# Mutating a minibinder against a bacterial anti-sigma factor antagonist

The target is a bacterial anti-sigma factor antagonist.

Target sequence: MAQLTIQQRQSGDVTILDLAGKIAIGEGAVVLRQAVHQALEDGKKKLVLHLANVSSVDSSGIGELVSAYTRMSNHGGALKLLALPSKVQDVLMITRLLTVFETFDSEQEALASFQ

Starting binder: SNAEEKLERAKKEIKRLAEPVAEKVMKAIKEGKLDLKEVREDKLKIIKKYAGDPEINREAGKIIAEVMIEKYKEEQQ

Computed backbone of the complex, before any changes:
Amino acid sequence: MAQLTIQQRQSGDVTILDLAGKIAIGEGAVVLRQAVHQALEDGKKKLVLHLANVSSVDSSGIGELVSAYTRMSNHGGALKLLALPSKVQDVLMITRLLTVFETFDSEQEALASFQ
Amino acid sequence: SNAEEKLERAKKEIKRLAEPVAEKVMKAIKEGKLDLKEVREDKLKIIKKYAGDPEINREAGKIIAEVMIEKYKEEQQ
């Protein structure tokens, strides 16, 4: 049973990753890392992580989110977060990493932010 | 190896840098005076220091999170 699944979609020049499950130590963090790596290999510069179906994030998952943010930024792009469930928002709030990421409640707002 | 030694040294430094930031955040939360811009800059300094090394940068995010969660739990006891 996969810890995390990711489906990729495209809206104009914005790549959206629909995550479902856990972003956590082990398979989940690795699956996310691989998806971000692939997006960068494909030349994607505008990335949205859709988190509505993410059930939990641990410290290793946060490390991966920070790494993804940094890698996108280093390649001249940006990574943004969409539809944080309350559990994930609480973890980012407690860690005060919520201020590192641009977060949006609606996909349309997230897409508009790349203008 | 040199890579393992570099990683362990970086982890210790990241933790050392993150702990006073965590104390500052917890104090400000209790006092209702948190300046979110200042907290963001403090964390970005740590993250940016290791931006050139993806493995270490990932560990920076992890350790910052661990220190903050630990401090939050201590304040709830």

Every structure and every gain or loss in binding described here is a computational prediction, unchecked by experiment.

## K48W and M68Q

Binder Lys48, in helix 2, has no steady partner, while Met68, in helix 3, lies against target Thr95 and Arg96. The mutant ranks higher than the start and becomes the running best.

Trp48 meets target Val66, Leu97 and Val100, and Gln68 keeps only Thr95. The binder shifts, bringing its Gly52 and Pro54 backbones into hydrogen bonds with target Asn74 and Ser67 but giving up some contact with Arg96 and Thr99. Covering hydrophobic surface with an indole plausibly helps, though neither mutation is tested alone.

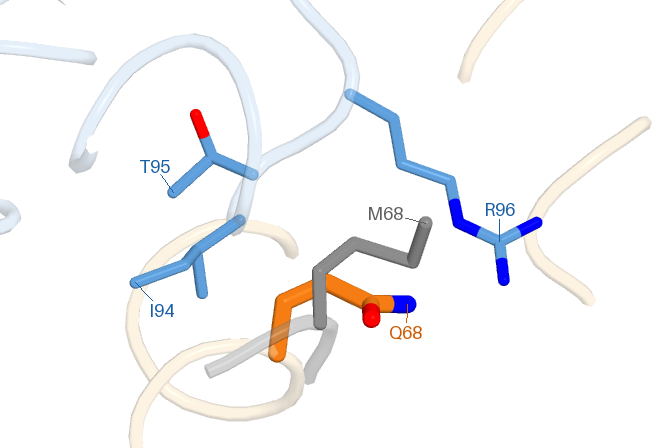
M68Q, with the old side chain gray, the new one orange, and target Ile94, Thr95 and Arg96 blue. Throughout, dashed lines are the polar contacts of just the one model drawn; only those that persist from model to model count as bonds in the text.

## W48Y and I69R

Binder Trp48 covers that hydrophobic patch, and Ile69, in helix 3, rests on target Thr95. Changing both is computed to be strongly unfavorable. No reliable pose emerges, but a smaller ring and a charge at a packing position could each contribute.

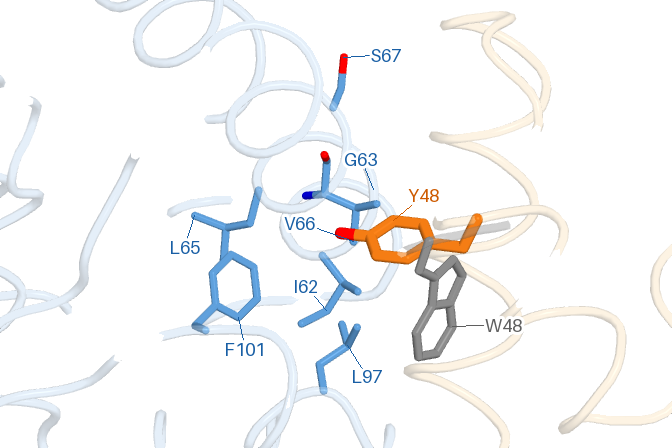
W48Y overlaid on the earlier pose, near target Ile62, Val66 and Leu97.

## K45W, G52T and I69N

In the binder, Lys45 of helix 2 makes no lasting contact, loop residue Gly52 hydrogen-bonds to target Asn74, and Ile69 touches target Thr95. This mutant ranks far lower than the running best and cannot be placed with confidence. Threonine may strain the loop, and asparagine offers little nonpolar surface.

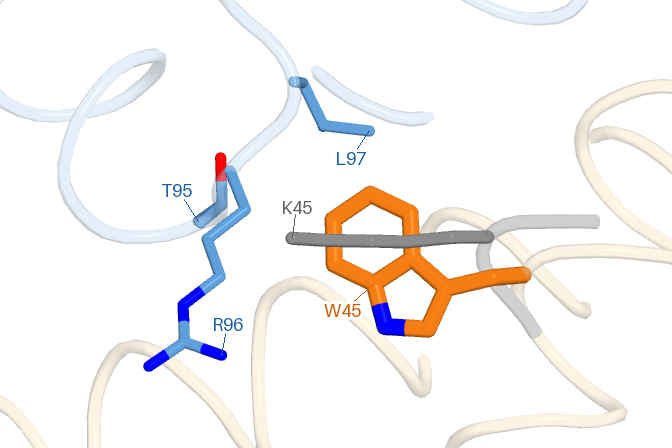
K45W with target Thr95, Arg96 and Leu97.

## A51L, R58D and Q68K

Binder Ala51, in the loop, grazes target Thr70, and Gln68 touches target Thr95. Binder Arg58, in helix 3, forms a salt bridge with target Glu64 and a hydrogen bond with Ser67. The mutant is expected to be a much weaker binder. Its pose is uncertain, but aspartate facing target Glu64 would probably turn attraction into repulsion.

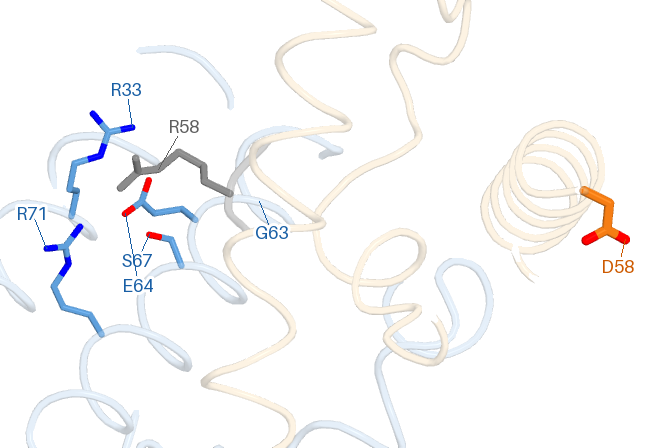
R58D overlaid on the earlier pose, near target Arg33, Glu64 and Ser67.

## R58Y and K62L

Besides its salt bridge, binder Arg58 lies along target Arg33, Gly63 and Ser67; one turn on, binder Lys62 touches target Ser59. The pair ranks far lower, with no dependable pose. Removing two positive charges may suit this polar stretch poorly.

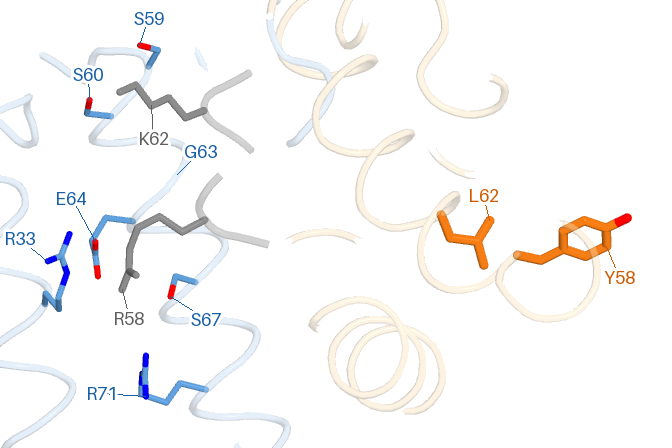
R58Y and K62L overlaid on the earlier pose, near target Ser59, Glu64 and Ser67.

## W48N and Q68M

Binder Trp48 sits on target Val66, Leu97 and Val100, and Gln68, here returned to methionine, on target Thr95. The change is computed to be very unfavorable, and the complex is poorly defined. Asparagine is probably too small and polar to replace the indole.

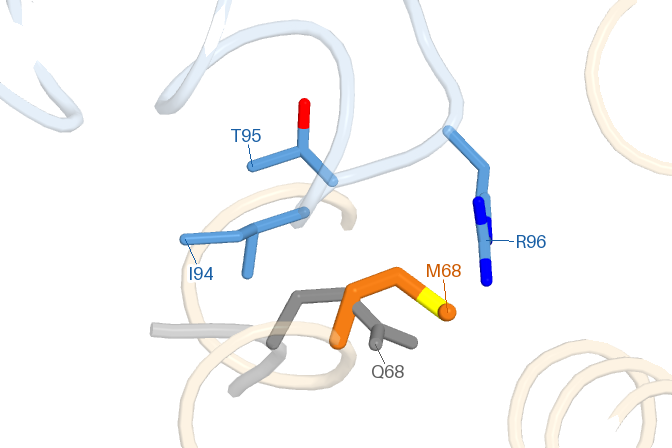
Q68M with target Ile94, Thr95 and Arg96.

## E41K, P54D and E66G

Binder Glu41, in helix 2, pairs with target Arg96. In helix 3, Pro54 contacts target Ser67, Thr70 and Arg71, and binder Glu66 touches target Ser59. This mutant ranks far lower. Without a trustworthy pose the cause is unclear, although glycine could destabilize the helix.

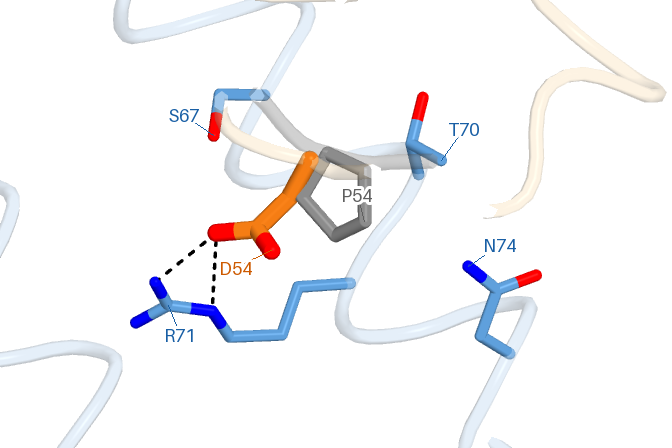
P54D with target Ser67, Thr70 and Arg71.

## W48Y, K62L and E66L

Binder Trp48 occupies the hydrophobic patch, while Lys62 and Glu66 both touch target Ser59. A much weaker binder is expected, and no clear binding mode appears. Two leucines may be poor neighbors for a serine hydroxyl, though W48Y could also be responsible.

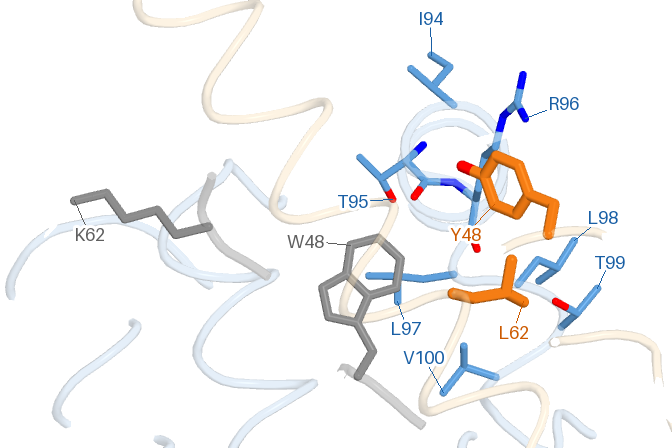
W48Y and K62L overlaid on the earlier pose, with target Ile94 through Val100.

## E13R, P54D and Y72V

Binder Glu13, in helix 1, has no steady contact; Pro54 leans on target Thr70 and Arg71, and binder Tyr72, late in helix 3, on target Ile94. The combination is computed to be strongly unfavorable. Its placement is unreliable, but valine may fall short of target Ile94.

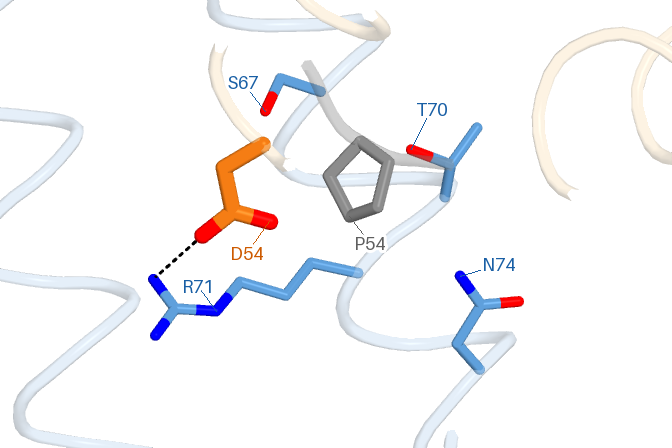
P54D beside target Ser67, Thr70, Arg71 and Asn74.

## L36P, E41K and P54E

Binder Leu36, early in helix 2, now lacks a steady contact, Glu41 pairs with target Arg96, and Pro54 meets target Ser67, Thr70 and Arg71. The mutant ranks far higher, and all three mutations pass into the running best.

Glu54 forms a salt bridge with target Arg71 and a hydrogen bond with His37, despite the nearby target Glu64. Binder Lys41 loses the old salt bridge, and Pro36 only brushes target Thr99. The pose shifts: binder Arg40 engages target Thr99, Val25 regains target Arg96, and Trp48 moves onto target Thr70, Ser73 and Asn74. Glutamate's new partners offer the likeliest explanation, but its share cannot be separated from the rest.

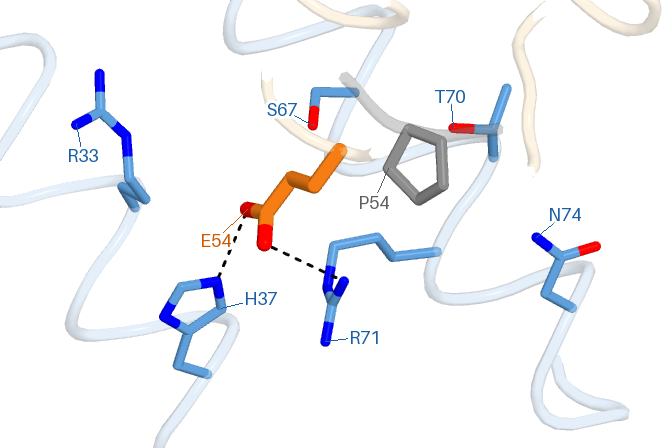
P54E with target Arg33, His37 and Arg71.

## W48K, E54D and Q68R

Binder Trp48 lies at its new site, Glu54 links target His37 and Arg71, and binder Gln68 touches target Thr95 and Arg96. Against the new running best, this mutant ranks far lower and lacks a convincing pose. Aspartate has less reach, and Arg68 may repel target Arg96.

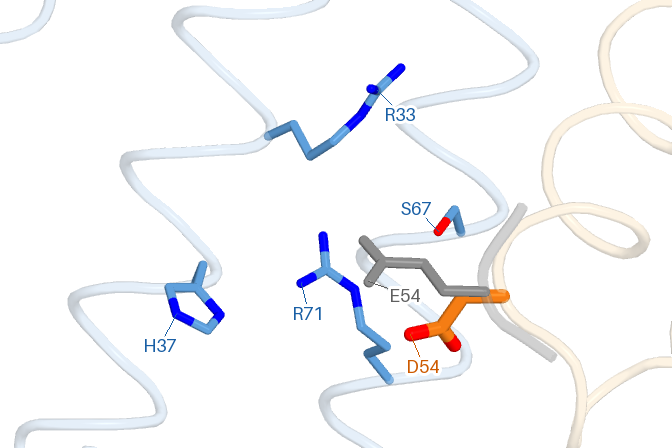
E54D with target His37, Ser67 and Arg71.

## I29E and G61M

Binder Ile29, in helix 1, skims target Arg96, while Gly61, in helix 3, lightly touches target Ile62, Gly63, Val66 and Leu97. These mutations are computed to be highly unfavorable. The pose is unresolved; glycine may permit a close approach that methionine blocks.

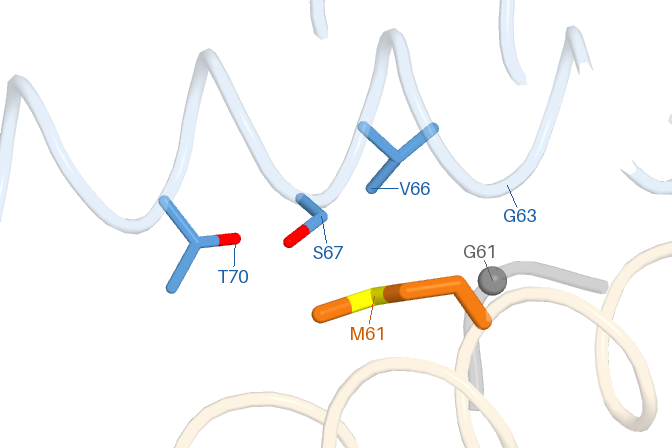
G61M with target Gly63, Val66 and Ser67.

## V39L, W48K and E54D

Binder Val39, in helix 2, grazes target Arg96 and Thr99. Binder Trp48 covers target Thr70, Ser73 and Asn74, and Glu54 holds target His37 and Arg71. The mutant is expected to be a far weaker binder.

Asp54 keeps the salt bridge to target Arg71 but loses His37, and neither Leu39 nor Lys48 finds a steady partner. Glutamate's extra methylene seems necessary to reach both target residues, though losing the indole may matter as much.

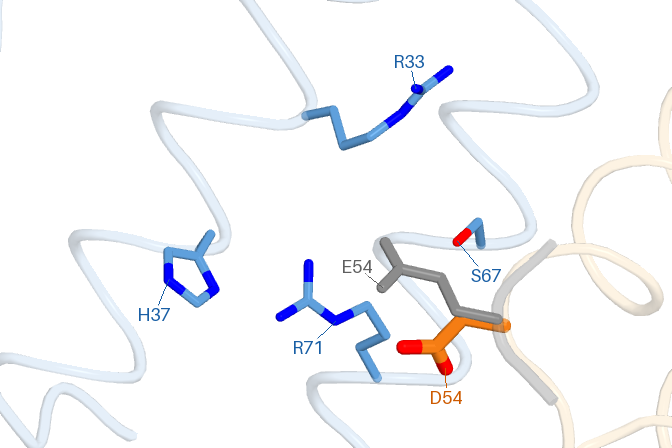
E54D beside target Arg33, His37 and Arg71.

## P36L, W48K and Q68M

Three binder positions return to their starting residues: Pro36 near target Thr99, Trp48 on target Thr70, Ser73 and Asn74, and Gln68 on target Thr95 and Arg96. The result ranks far lower.

Leu36 settles against target Thr99 and Met68 keeps both partners, but Lys48 holds nothing steadily, and binder Leu44 leaves target Tyr69. This points to the missing tryptophan without isolating it.

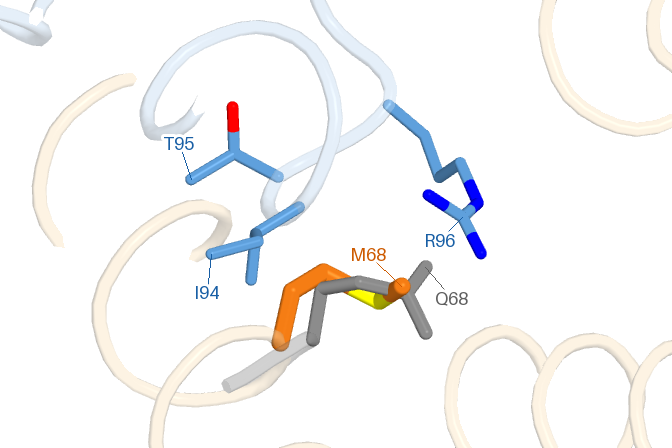
Q68M beside target Ile94, Thr95 and Arg96.

## I29L, L34M and K62H

Binder Ile29 and loop residue Leu34 just reach target Arg96, while Lys62 lies against target Ser59 and Ser60. This mutant is expected to be a weaker binder.

Leu29 contacts target Arg96 more fully, and Met34 remains marginal. Binder His62 gains a hydrogen bond to target Ser59 as binder Glu66 loses its own. Binder Arg40 and Leu44 also release target Val100 and Tyr69, respectively, which may outweigh the gains.

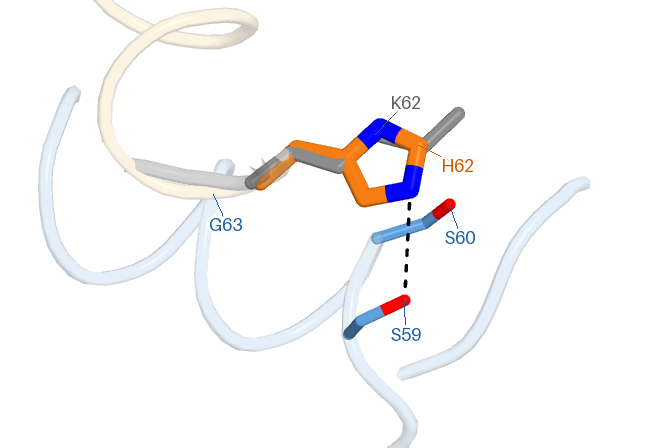
K62H with target Ser59, Ser60 and Gly63.

## V39L and G61L

Binder Val39 makes only glancing contact with target Arg96 and Thr99, as Gly61 does around target Gly63 and Val66. Enlarging both is computed to be very unfavorable, leaving no credible pose. A second bulky replacement for Gly61 again suggests a lack of room.

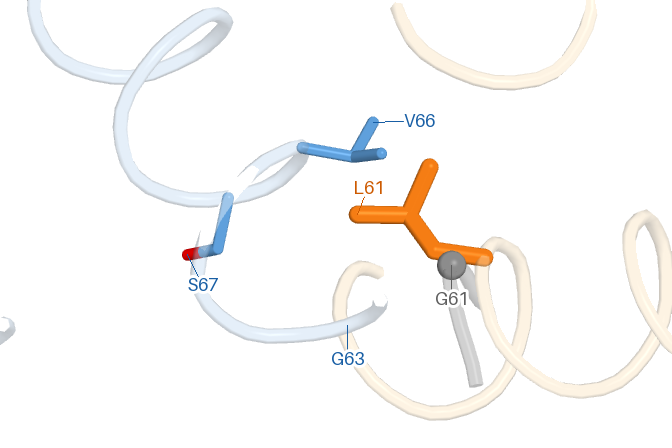
G61L with target Gly63, Val66 and Ser67.

## E54K, R58V and I69K

Binder Glu54 and Arg58 form salt bridges with target Arg71 and Glu64, and binder Ile69 rests on target Thr95. The mutant ranks far lower and has no well-defined pose. Both bridges would presumably disappear, with Lys54 facing a like charge.

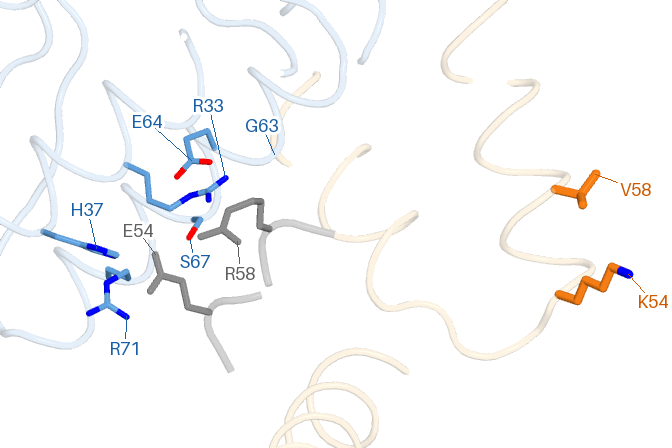
R58V and E54K overlaid on the earlier pose, near target His37, Glu64 and Arg71.

## L44F and R58K

Binder Leu44, in helix 2, nestles against target Tyr69 and Val100, and Arg58 runs along target Arg33, Gly63 and Glu64. A much weaker binder is expected.

Phe44 contacts target Arg96 instead of its former partners. Lys58 keeps the salt bridge but no longer packs against target Arg33. Preserving charge and hydrophobicity is apparently not enough, so shape probably matters at one or both sites.

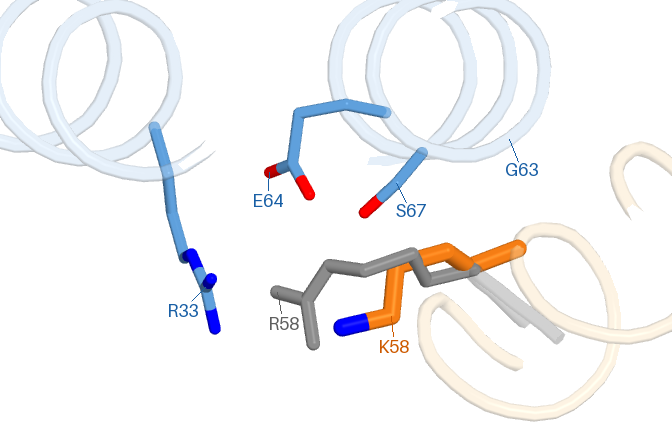
R58K with target Arg33, Gly63, Glu64 and Ser67.

## K43I, E54Q and Q68V

Binder Lys43, in helix 2, hydrogen-bonds to the backbone of target Thr95, Glu54 pairs with target Arg71, and Gln68 touches target Thr95 and Arg96. The set is computed to be strongly unfavorable. No pose is dependable, but isoleucine cannot supply that hydrogen bond, nor glutamine the salt bridge, and either loss could contribute.

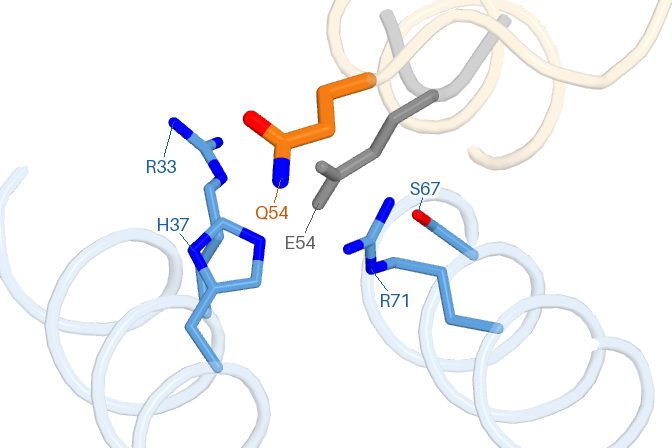
E54Q overlaid on the earlier pose, near target His37 and Arg71.

## The overall best: L36P, E41K, K48W, P54E and M68Q

The best design carries these five mutations and is expected to be a far stronger binder than the start, with a confidently modelled interface.

Final binder: SNAEEKLERAKKEIKRLAEPVAEKVMKAIKEGKLDPKEVRKDKLKIIWKYAGDEEINREAGKIIAEVQIEKYKEEQQ

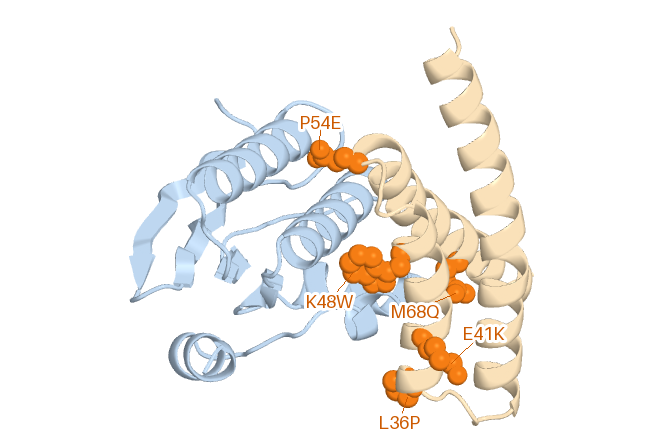
The final complex, with the target pale blue, the binder pale orange and the mutated side chains as orange spheres.

## What this target wants

The predictions favor an interface carried by binder helices 2 and 3; since mutations always come in groups, single-position preferences are inferences. On the polar side, they favor Glu54, long enough to reach target His37 and Arg71, and Arg58 opposite target Glu64. Polar Lys62 and Glu66 of the binder suit target Ser59.

For packing, they favor a large aromatic, Trp48, over target Thr70, Ser73 and Asn74, along with binder Leu44 against target Tyr69 and Val100, binder Ile69 on target Thr95, and binder Tyr72 on target Ile94. The binder's long Arg40 and Lys43 donate hydrogen bonds to the target backbone, and its neutral Gln68 sits beside target Arg96.

The predictions disfavor mutants that add bulk at binder position 61, shrink Trp48, shorten or neutralize Glu54, replace Arg58, or put a positive charge at 68 or a polar side chain at 69.